# Mutating a minibinder against a DUF2313 domain-containing protein

Target, a DUF2313 domain-containing protein: MSQVKKRMLEAIPKIKDDTIIDLLEAEAPELELITSLIDDTKKLIMIPHANLEWVERWEKSLNIKPQTKDLDERKRYLTTVLTSKVKISSETLEEITENFTGVQARVKVRNSTVFISFLGAIPKAEFNRYNNYIRQLIPAHLGIQLVIDAPMQQTLYTAAIASYSYKIIKFKGGK

Starting binder: SQNEFISALLILLSEKIKAVFRGLGGKEFAEASEYAARALKEAASAENPEETMELLDEVEELVKRAMQ

Backbone model:
């Protein structure tokens, strides 16, 4: 048993009062969405290694009629279906960006464009890797604009990356 | 890529777990959710599908226990 599981289970109250039960009933739709997301994530991890039996099982559960016998094409289609179900909010994009780059970000969506402002210096190579990464998460019909919004005093230490002034780096339609 | 999308899903799961369990209140729910959320974010940076699958099973159990 992992240490994570042990700590999680020990922390959960075993006895739930009426107030906790009422809150759980109010949150039940969100808990079900979390369960569905967990299941979908597990499938995405398993698909590259799946045999035909598992692919057929998942196709049946998703009400998919395969259009080919090619197992690799069927796996790619399953991946596309599962990834198209996910809605990623601007708040989630902020957390994804911080996790990827280590730099705090603010995300706004306006006029079919996702604006991602980095609140700190980011190396050019890491910026390019992030740009390629985030394009795959954001729906193709939305534009992406990446902006470095770092105050002048932020770091003399990392200033060699770019200008100390604000910049806008635009990527039209994810191209 | 699929690995990059999976990392995004793990981060999404991390944030949703924190949000829902914060709404449930109580220090014990906060503690459980912070442990799970931290582990999910660490898994998003690690390229270890077997450990990630084990973590997802454990997070699923946490959610099921909360729903009971």
């Amino acid at each position: 048993m992992s240490q994570v599981k042990k700590r999680m289970l020990e922390a959960i109250p075993k006895i739930k009062d009426d107030t906790i039960i009422d809150l759980l009933e109010a949150e039940a739709p969100e808990l079900e969405l979390i369960t569905s997301l967990i299941d979908d994530t597990k499938k995405l991890i398993m698909i590259p290694h799946a045999n035909l039996e598992w692919v057929e099982r998942w196709e049946k559960s998703l009400n998919i009629k395969p259009q080919t016998k090619d197992l690799d094409e069927r796996k790619r289609y399953l991946t596309t279906v599962l990834t198209s179900k996910v809605k990623i909010s601007s708040e989630t994009l902020e957390e994804i960006t911080e996790n990827f780059t280590g730099v705090q970000a603010r995300v706004k969506v306006r006029n079919s464009t996702v604006f991602i402002s980095f609140l700190g210096a980011i190396p050019k190579a890491e910026f390019n890797r992030y740009n390629n990464y985030i394009r795959q998460l954001i729906p193709a019909h939305l534009g992406i604009q990446l902006v470095i919004d770092a105050p002048m005093q932020q770091t003399l230490y990392t200033a060699a990356i770019a200008s100390y002034s604000y910049k806008i780096i635009k990527f039209k339609g994810g191209k | 890529s699929q690995n990059e999308f999976i990392s995004a899903l793990l981060i999404l799961l991390s944030e949703k777990i924190k949000a829902v369990f914060r709404g449930l209140g109580g220090k014990e729910f906060a503690e459980a959710s912070e442990y799970a959320a931290r582990a999910l974010k660490e898994a998003a940076s690690a390229e270890n599908p077997e450990e990630t699958m084990e973590l997802l099973d454990e997070v699923e159990e946490l959610v099921k226990r909360a729903m009971q």

All structures and effects on binding described here were computed, not measured in experiments.

## Ile6 to Val, Glu15 to Gln, Phe29 to Tyr

Predicted binding was stronger, and this variant became the baseline. In the binder's first helix, Glu15 had sat beside the target's equally negative Glu95. Neutral Gln removed that repulsion and hydrogen-bonded to target Thr92 and Glu95, a plausible source of the gain. Val6 kept the old contacts, while Tyr29, in the second helix, added one with target Ile12.

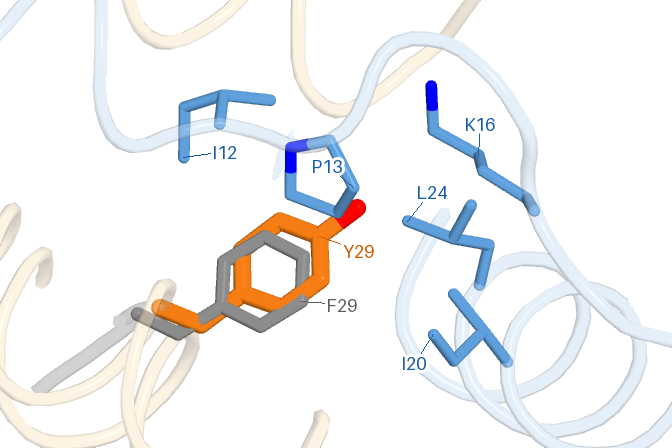
Phe29 to Tyr near target Ile12, Pro13 and Ile20, with the old side chain gray, the new one orange and target residues blue. The close-ups each come from a single predicted structure, whose polar contacts are dashed; the text follows the consensus of the predictions, so the two can differ.

## Glu58 to Val, Glu60 to Lys, Leu62 to Trp, Ala66 to Val

These third-helix mutations left the ranking about level, so the baseline stayed. Reversing the charge at binder position 60 traded a salt bridge with target Lys42 for one with Asp39, perhaps a nearly even exchange. Val58 and Trp62 kept their predecessors' partners, and Val66 made a backbone hydrogen bond with target Lys16.

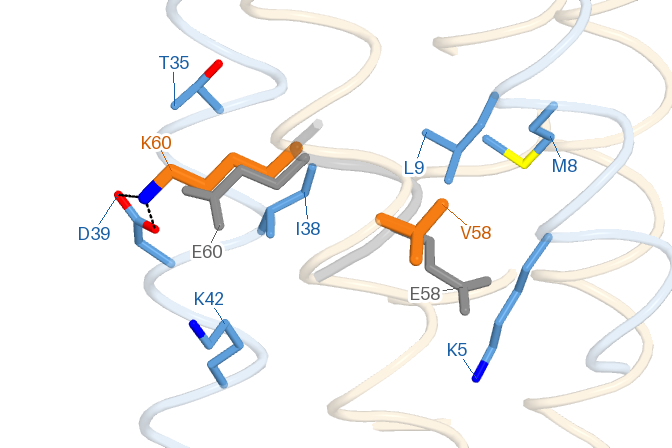
Glu60 to Lys and Glu58 to Val, with target Lys5, Asp39 and Lys42.

## Gln2 to His, Phe5 to Val, Ala8 to His

The variant ranked lower. The binder's Phe5 had lain against target Thr83, Val86 and Leu137, whereas the smaller Val reached only Thr83. That lost hydrophobic contact probably outweighed what His2 gained at target Leu44 and Pro48, and His8 at Ile88.

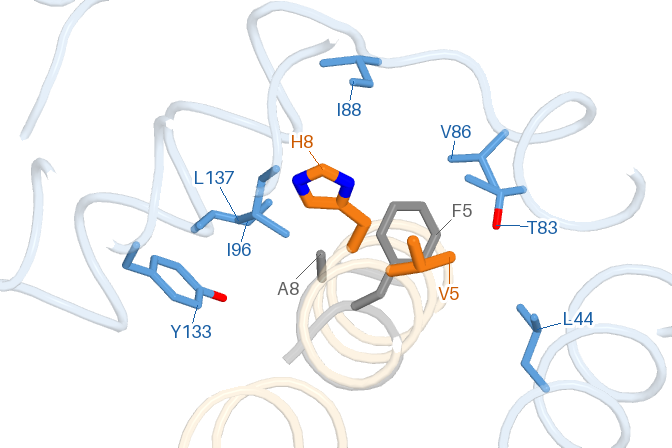
Phe5 to Val and Ala8 to His among target Thr83, Val86, Ile88 and Leu137.

## Gln2 to Met, Gln15 to Glu, Ser33 to Gly

Predicted binding weakened. Restoring the binder's Glu15 removed the hydrogen bonds to target Thr92 and Glu95 and brought like charges together again. Met2 found target Thr79. Binder position 33 stayed clear of the target, though glycine there could have destabilized the second helix.

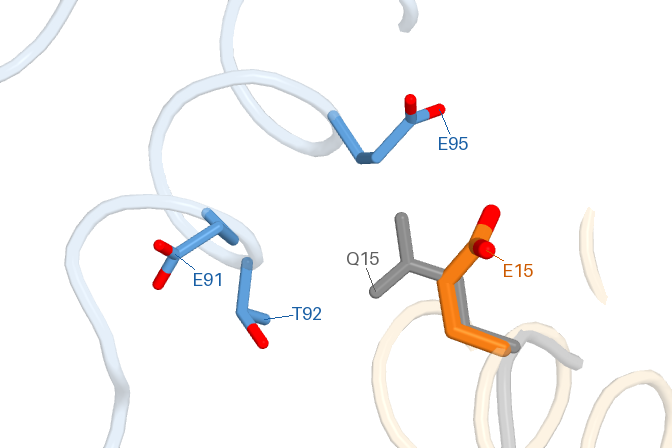
Gln15 to Glu beside target Glu91, Thr92 and Glu95.

## Gln2 to Asn, Tyr35 to Phe, Lys41 to His

This combination ranked below the baseline. In the binder's second helix, Tyr35 had rested against target Arg7, but Phe, lacking the hydroxyl, held no lasting contact. His41 replaced a salt bridge to target Glu95 with a hydrogen bond. Either loss could have mattered; Asn2 stayed off the target.

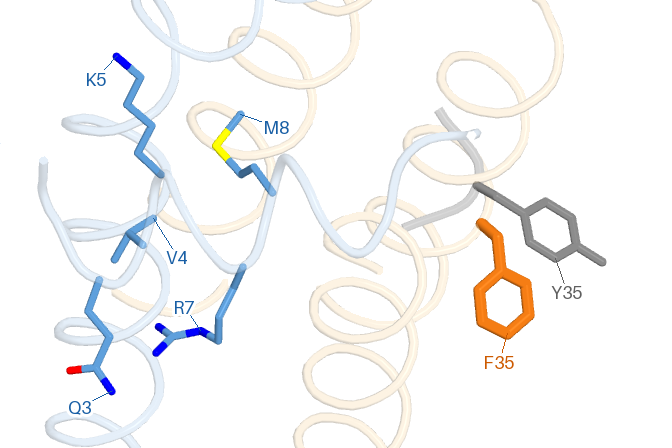
Tyr35 to Phe near target Val4, Arg7 and Met8.

## Leu13 to Pro, Phe21 to Asn, Leu56 to Met, Val63 to Ser

The variant ranked far lower and could not be placed reliably on the target. Binder Leu13 had covered target Leu37 and Ile38, and binder Leu56 had met Ile38, Thr41 and Lys42. Proline probably disrupted the first helix, while polar Asn21 and Ser63 may have loosened the binder's fold.

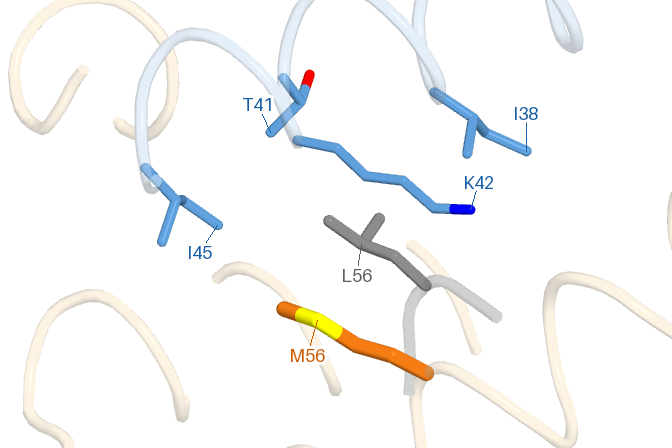
Leu56 to Met, overlaid on the baseline pose, with target Ile38, Thr41 and Lys42.

## Gln2 to Asn, Gln15 to Glu, Tyr29 to Met

Predicted binding was weaker. The binder's Glu15 again faced target Glu95 without Gln's hydrogen bonds. Flexible Met29 also let go of target Ile12, Pro13 and Ile20, which the tyrosine ring had covered. A hydrogen bond from Asn2 to the backbone of target Leu44 apparently did not compensate.

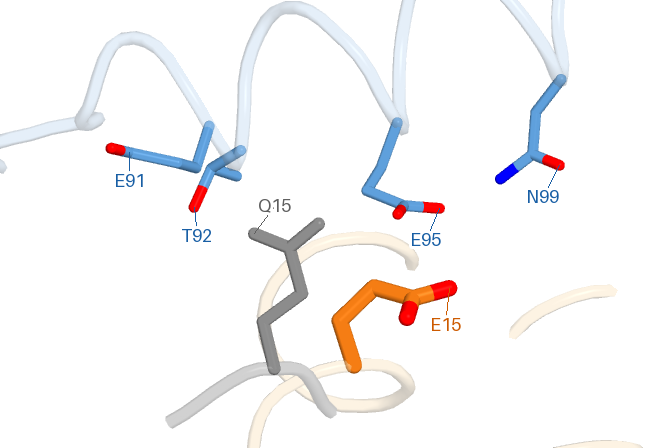
Gln15 to Glu with target Thr92, Glu95 and Asn99.

## Val6 to Trp, Tyr29 to Trp, Ala39 to Trp

The ranking fell sharply, and no dependable binding arrangement emerged. Binder Val6 had fitted against target Leu44 and Ile45, and Tyr29 against the patch around target Pro13, while Ala39 had no regular partner. Tryptophan may have been too bulky at one or more of these sites.

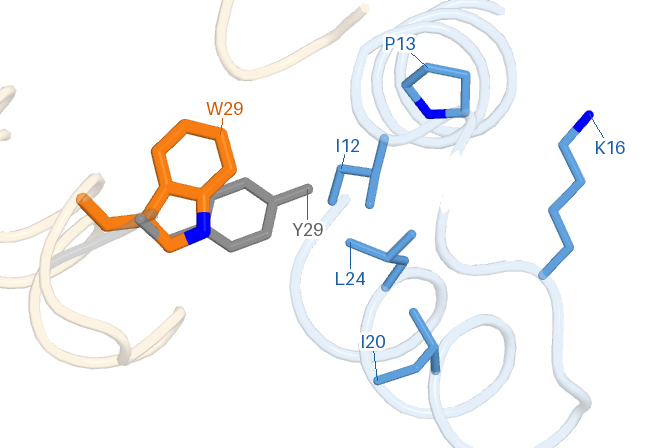
Tyr29 to Trp near target Ile12, Pro13 and Ile20.

## Ala39 to Met, Glu42 to Asp, Pro49 to Ala

Predicted binding was essentially unchanged, and the baseline was kept. The longer Met39 reached from the binder's second helix to target Val4. Binder position 42 remained out of contact and position 49 still only grazed target Ile45, suggesting that these sites were peripheral.

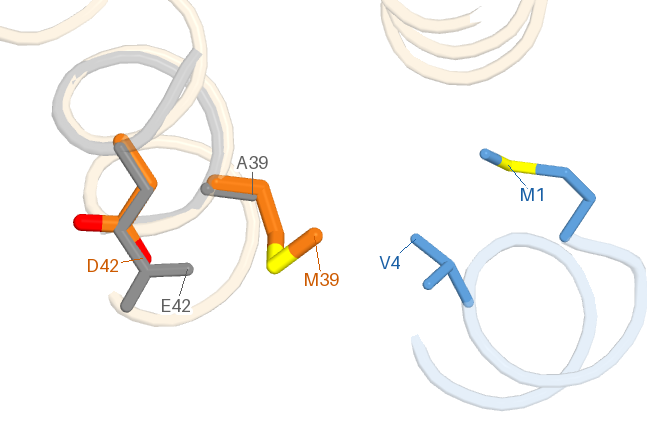
Ala39 to Met and Glu42 to Asp, with target Met1 and Val4.

## Gln15 to Glu, Val20 to Ile, Glu58 to Gln

This variant ranked lower. The binder's Ile20 kept valine's contacts with target Glu27, Glu30, Leu31 and Ile34, and Gln58 added target Met8. The likeliest liability was therefore Glu15, which once more exchanged hydrogen bonds for repulsion from target Glu95.

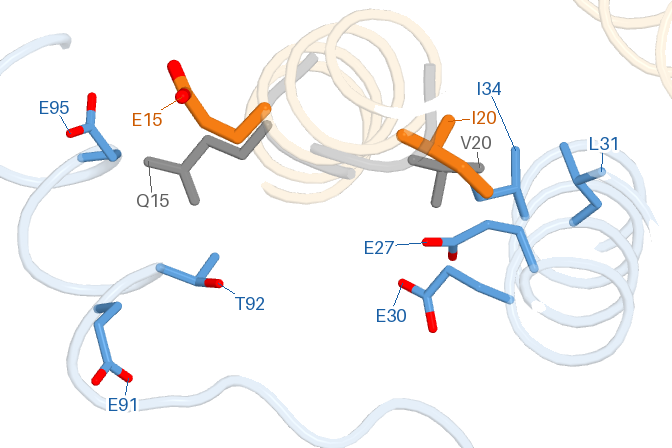
Val20 to Ile and Gln15 to Glu, with target Leu31, Ile34 and Glu95.

## Gln2 to Ile, Ala8 to Ser, Gln15 to Glu, Glu58 to Gln

Weaker binding was predicted. This time the binder's Glu15 left target Thr92 and Glu95 and hydrogen-bonded to Tyr133, suggesting that the first helix had moved. Polar Ser8 gave up alanine's close fit against target Ile96 and Leu137. Ile2 reached target Thr79, but Gln58 lost target Lys5.

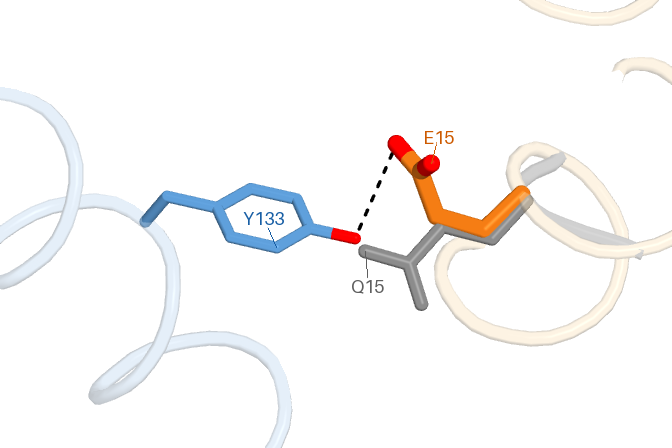
Gln15 to Glu near target Tyr133, with the old binder overlaid on the new pose.

## Ile17 to Val, Val20 to Glu, Glu58 to Arg

The variant ranked far below the baseline, with its position on the target uncertain. Binder Val20 had nestled against target Leu31 and Ile34, flanked by Glu27 and Glu30, a poor setting for a negative charge. Arg58 may also have repelled target Lys5. Binder Ile17 had only brushed target Ile34.

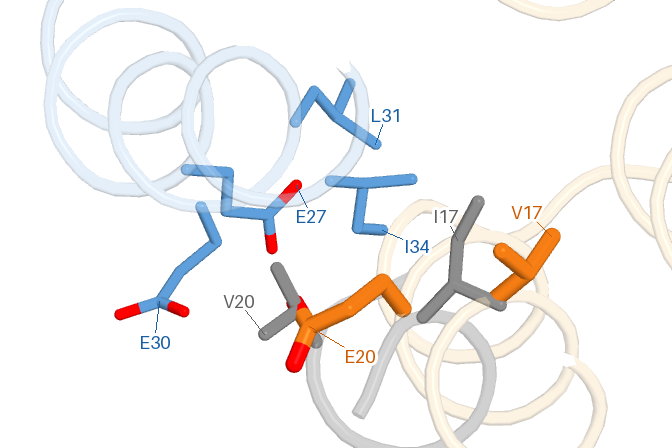
Val20 to Glu and Ile17 to Val, with target Glu27, Glu30, Leu31 and Ile34.

## Val20 to Ile, Tyr35 to Ala, Leu56 to Val, Glu60 to Ala

Predicted binding was much weaker. The binder shifted, and its Ile20 slid off target Glu27 and Leu31 toward Leu33. Ala35 lost target Arg7, Val56 lost target Ile38 and Thr41, and Ala60 could not form the salt bridge to target Lys42. Shortening these side chains together probably removed too much support.

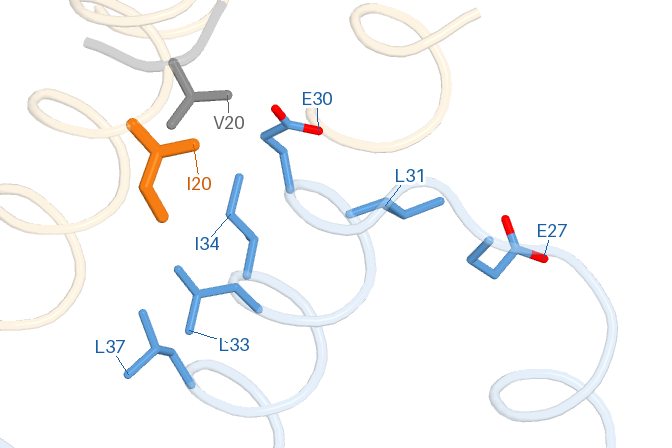
Val20 to Ile among target Glu30, Leu31, Leu33 and Ile34.

## Ile11 to Tyr, Gly23 to Ile, Thr52 to Phe, Asp57 to Ile

A large drop in rank followed. The binder's Tyr11 hydrogen-bonded to target Asn99, Ile23 met target Glu27, and Phe52 added target Thr41. However, Ile57 forfeited the salt bridge to target Lys42, and binder residues 4 to 6 lost contacts. The added bulk may have pried that end of the helix away.

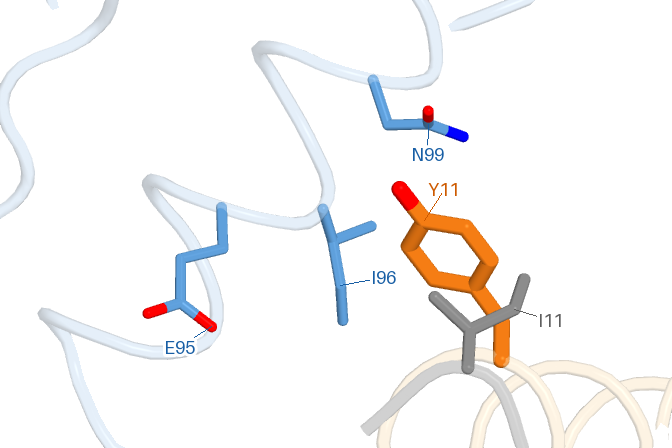
Ile11 to Tyr beside target Glu95, Ile96 and Asn99.

## Ser1 to Glu, Phe5 to Gly, Val6 to Thr, Leu56 to Phe

This variant ranked far lower, and its placement was unreliable. Gly5 removed the binder's ring from target Thr83, Val86 and Leu137, and Thr6 brought a hydroxyl to a site facing target Leu44 and Ile45. Both probably eroded hydrophobic contact, while Phe56 may have crowded target Ile38. Binder Ser1 had had no partner.

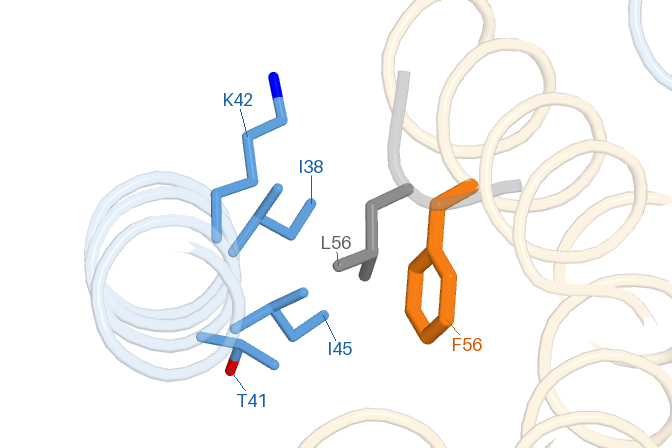
Leu56 to Phe, overlaid on the baseline pose, with target Ile38, Thr41 and Ile45.

## Ser1 to Asp, Leu9 to Ala, Glu28 to Met, Glu61 to Asp

The variant ranked about even with the baseline, which was retained. The binder's Ala9 kept target Thr41 but lost Val86, Met28 still touched target Pro13, and Asp61 withdrew from target Leu9. Asp1 made no contact. The contacts do not explain why these losses cost so little.

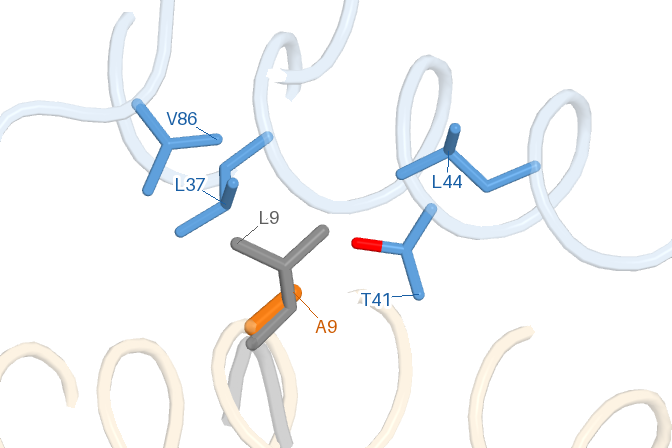
Leu9 to Ala near target Thr41, Leu44 and Val86.

## Gln2 to Arg, Glu4 to Pro, Leu12 to Glu, Glu28 to Arg

Predicted binding was stronger, making this variant the new baseline. In the binder's first helix, Glu12 kept leucine's contacts with target Leu37 and Thr92 while hydrogen-bonding to Thr92 and to the side chain and backbone of Ser89. Those hydroxyls and the exposed loop backbone likely suited a carboxylate.

Binder Arg28 moved from target Pro13 to Ile20 and formed a salt bridge with Asp17. Pro4, near the helix start where proline is usually tolerated, lay against target Tyr133 and Gln136. Arg2 made no lasting contact. The gain could not be assigned to any single mutation.

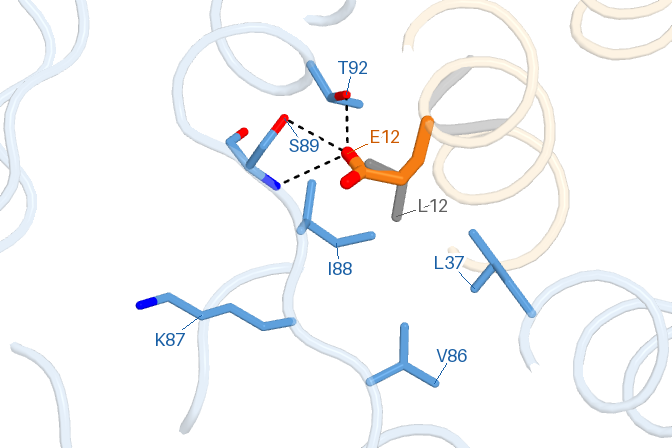
Leu12 to Glu with target Leu37, Ser89 and Thr92.

## Pro4 to Gln, Phe5 to Thr, Glu31 to Met, Val59 to Ile

The variant ranked far below the new baseline. Binder Gln4 and Thr5 both disengaged, abandoning target Tyr133, Gln136 and the largely hydrophobic patch of Thr83, Val86, Ile88 and Leu137. This probably unseated the start of the first helix. Met31 still only skimmed target Ala11, while Ile59 added target Met8.

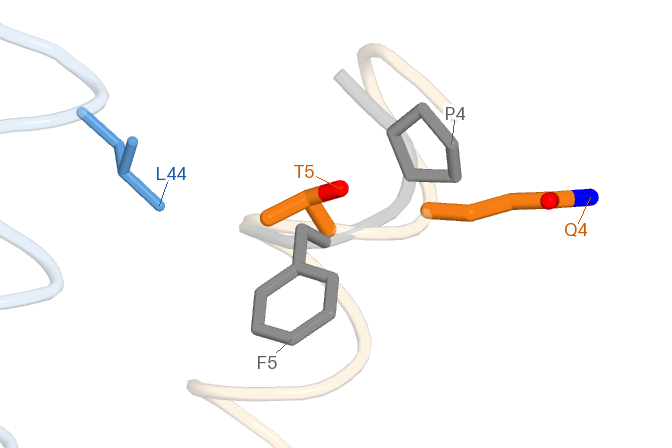
Phe5 to Thr and Pro4 to Gln near target Leu44, with the old binder overlaid on the new pose.

## What the target wants from a binder

The best design carried Arg2, Pro4, Val6, Glu12, Gln15, Arg28 and Tyr29, and ranked far higher than the starting binder.

Final binder: SRNPFVSALLIELSQKIKAVFRGLGGKRYAEASEYAARALKEAASAENPEETMELLDEVEELVKRAMQ

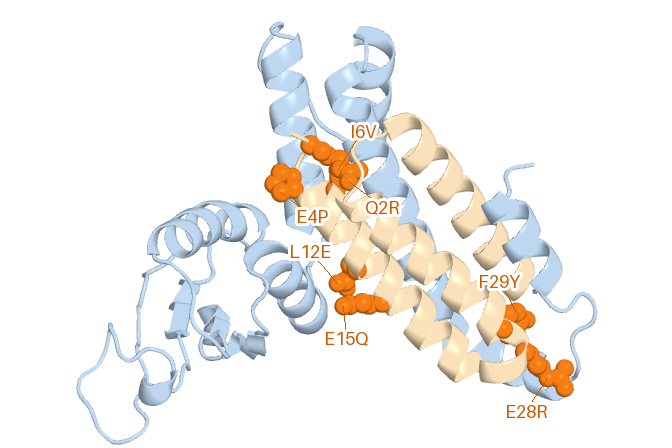
The final complex, with the target pale blue, the binder pale orange and side chains that differ from the start as orange spheres.

The predictions favored a hydrophobic framework, although mutations always came in groups, so individual roles remain inferences. Binder Phe5 covered the patch around target Val86 and Leu137, and every variant that shrank it ranked lower. Moderately sized nonpolar residues at binder positions 6, 13, 20 and 56 followed the target helix from Leu31 to Ile45, while binder Tyr29 and Tyr35 met target Pro13 and Arg7.

Around that framework, the predictions favored matched polar groups: binder Glu12 at target Ser89 and Thr92, neutral Gln15 and positive Lys41 at target Glu95, Arg28 at target Asp17, and Asp57 at target Lys42. They argued against an acid at binder position 15 or 20, proline in the middle of the first helix, and several bulky additions at once.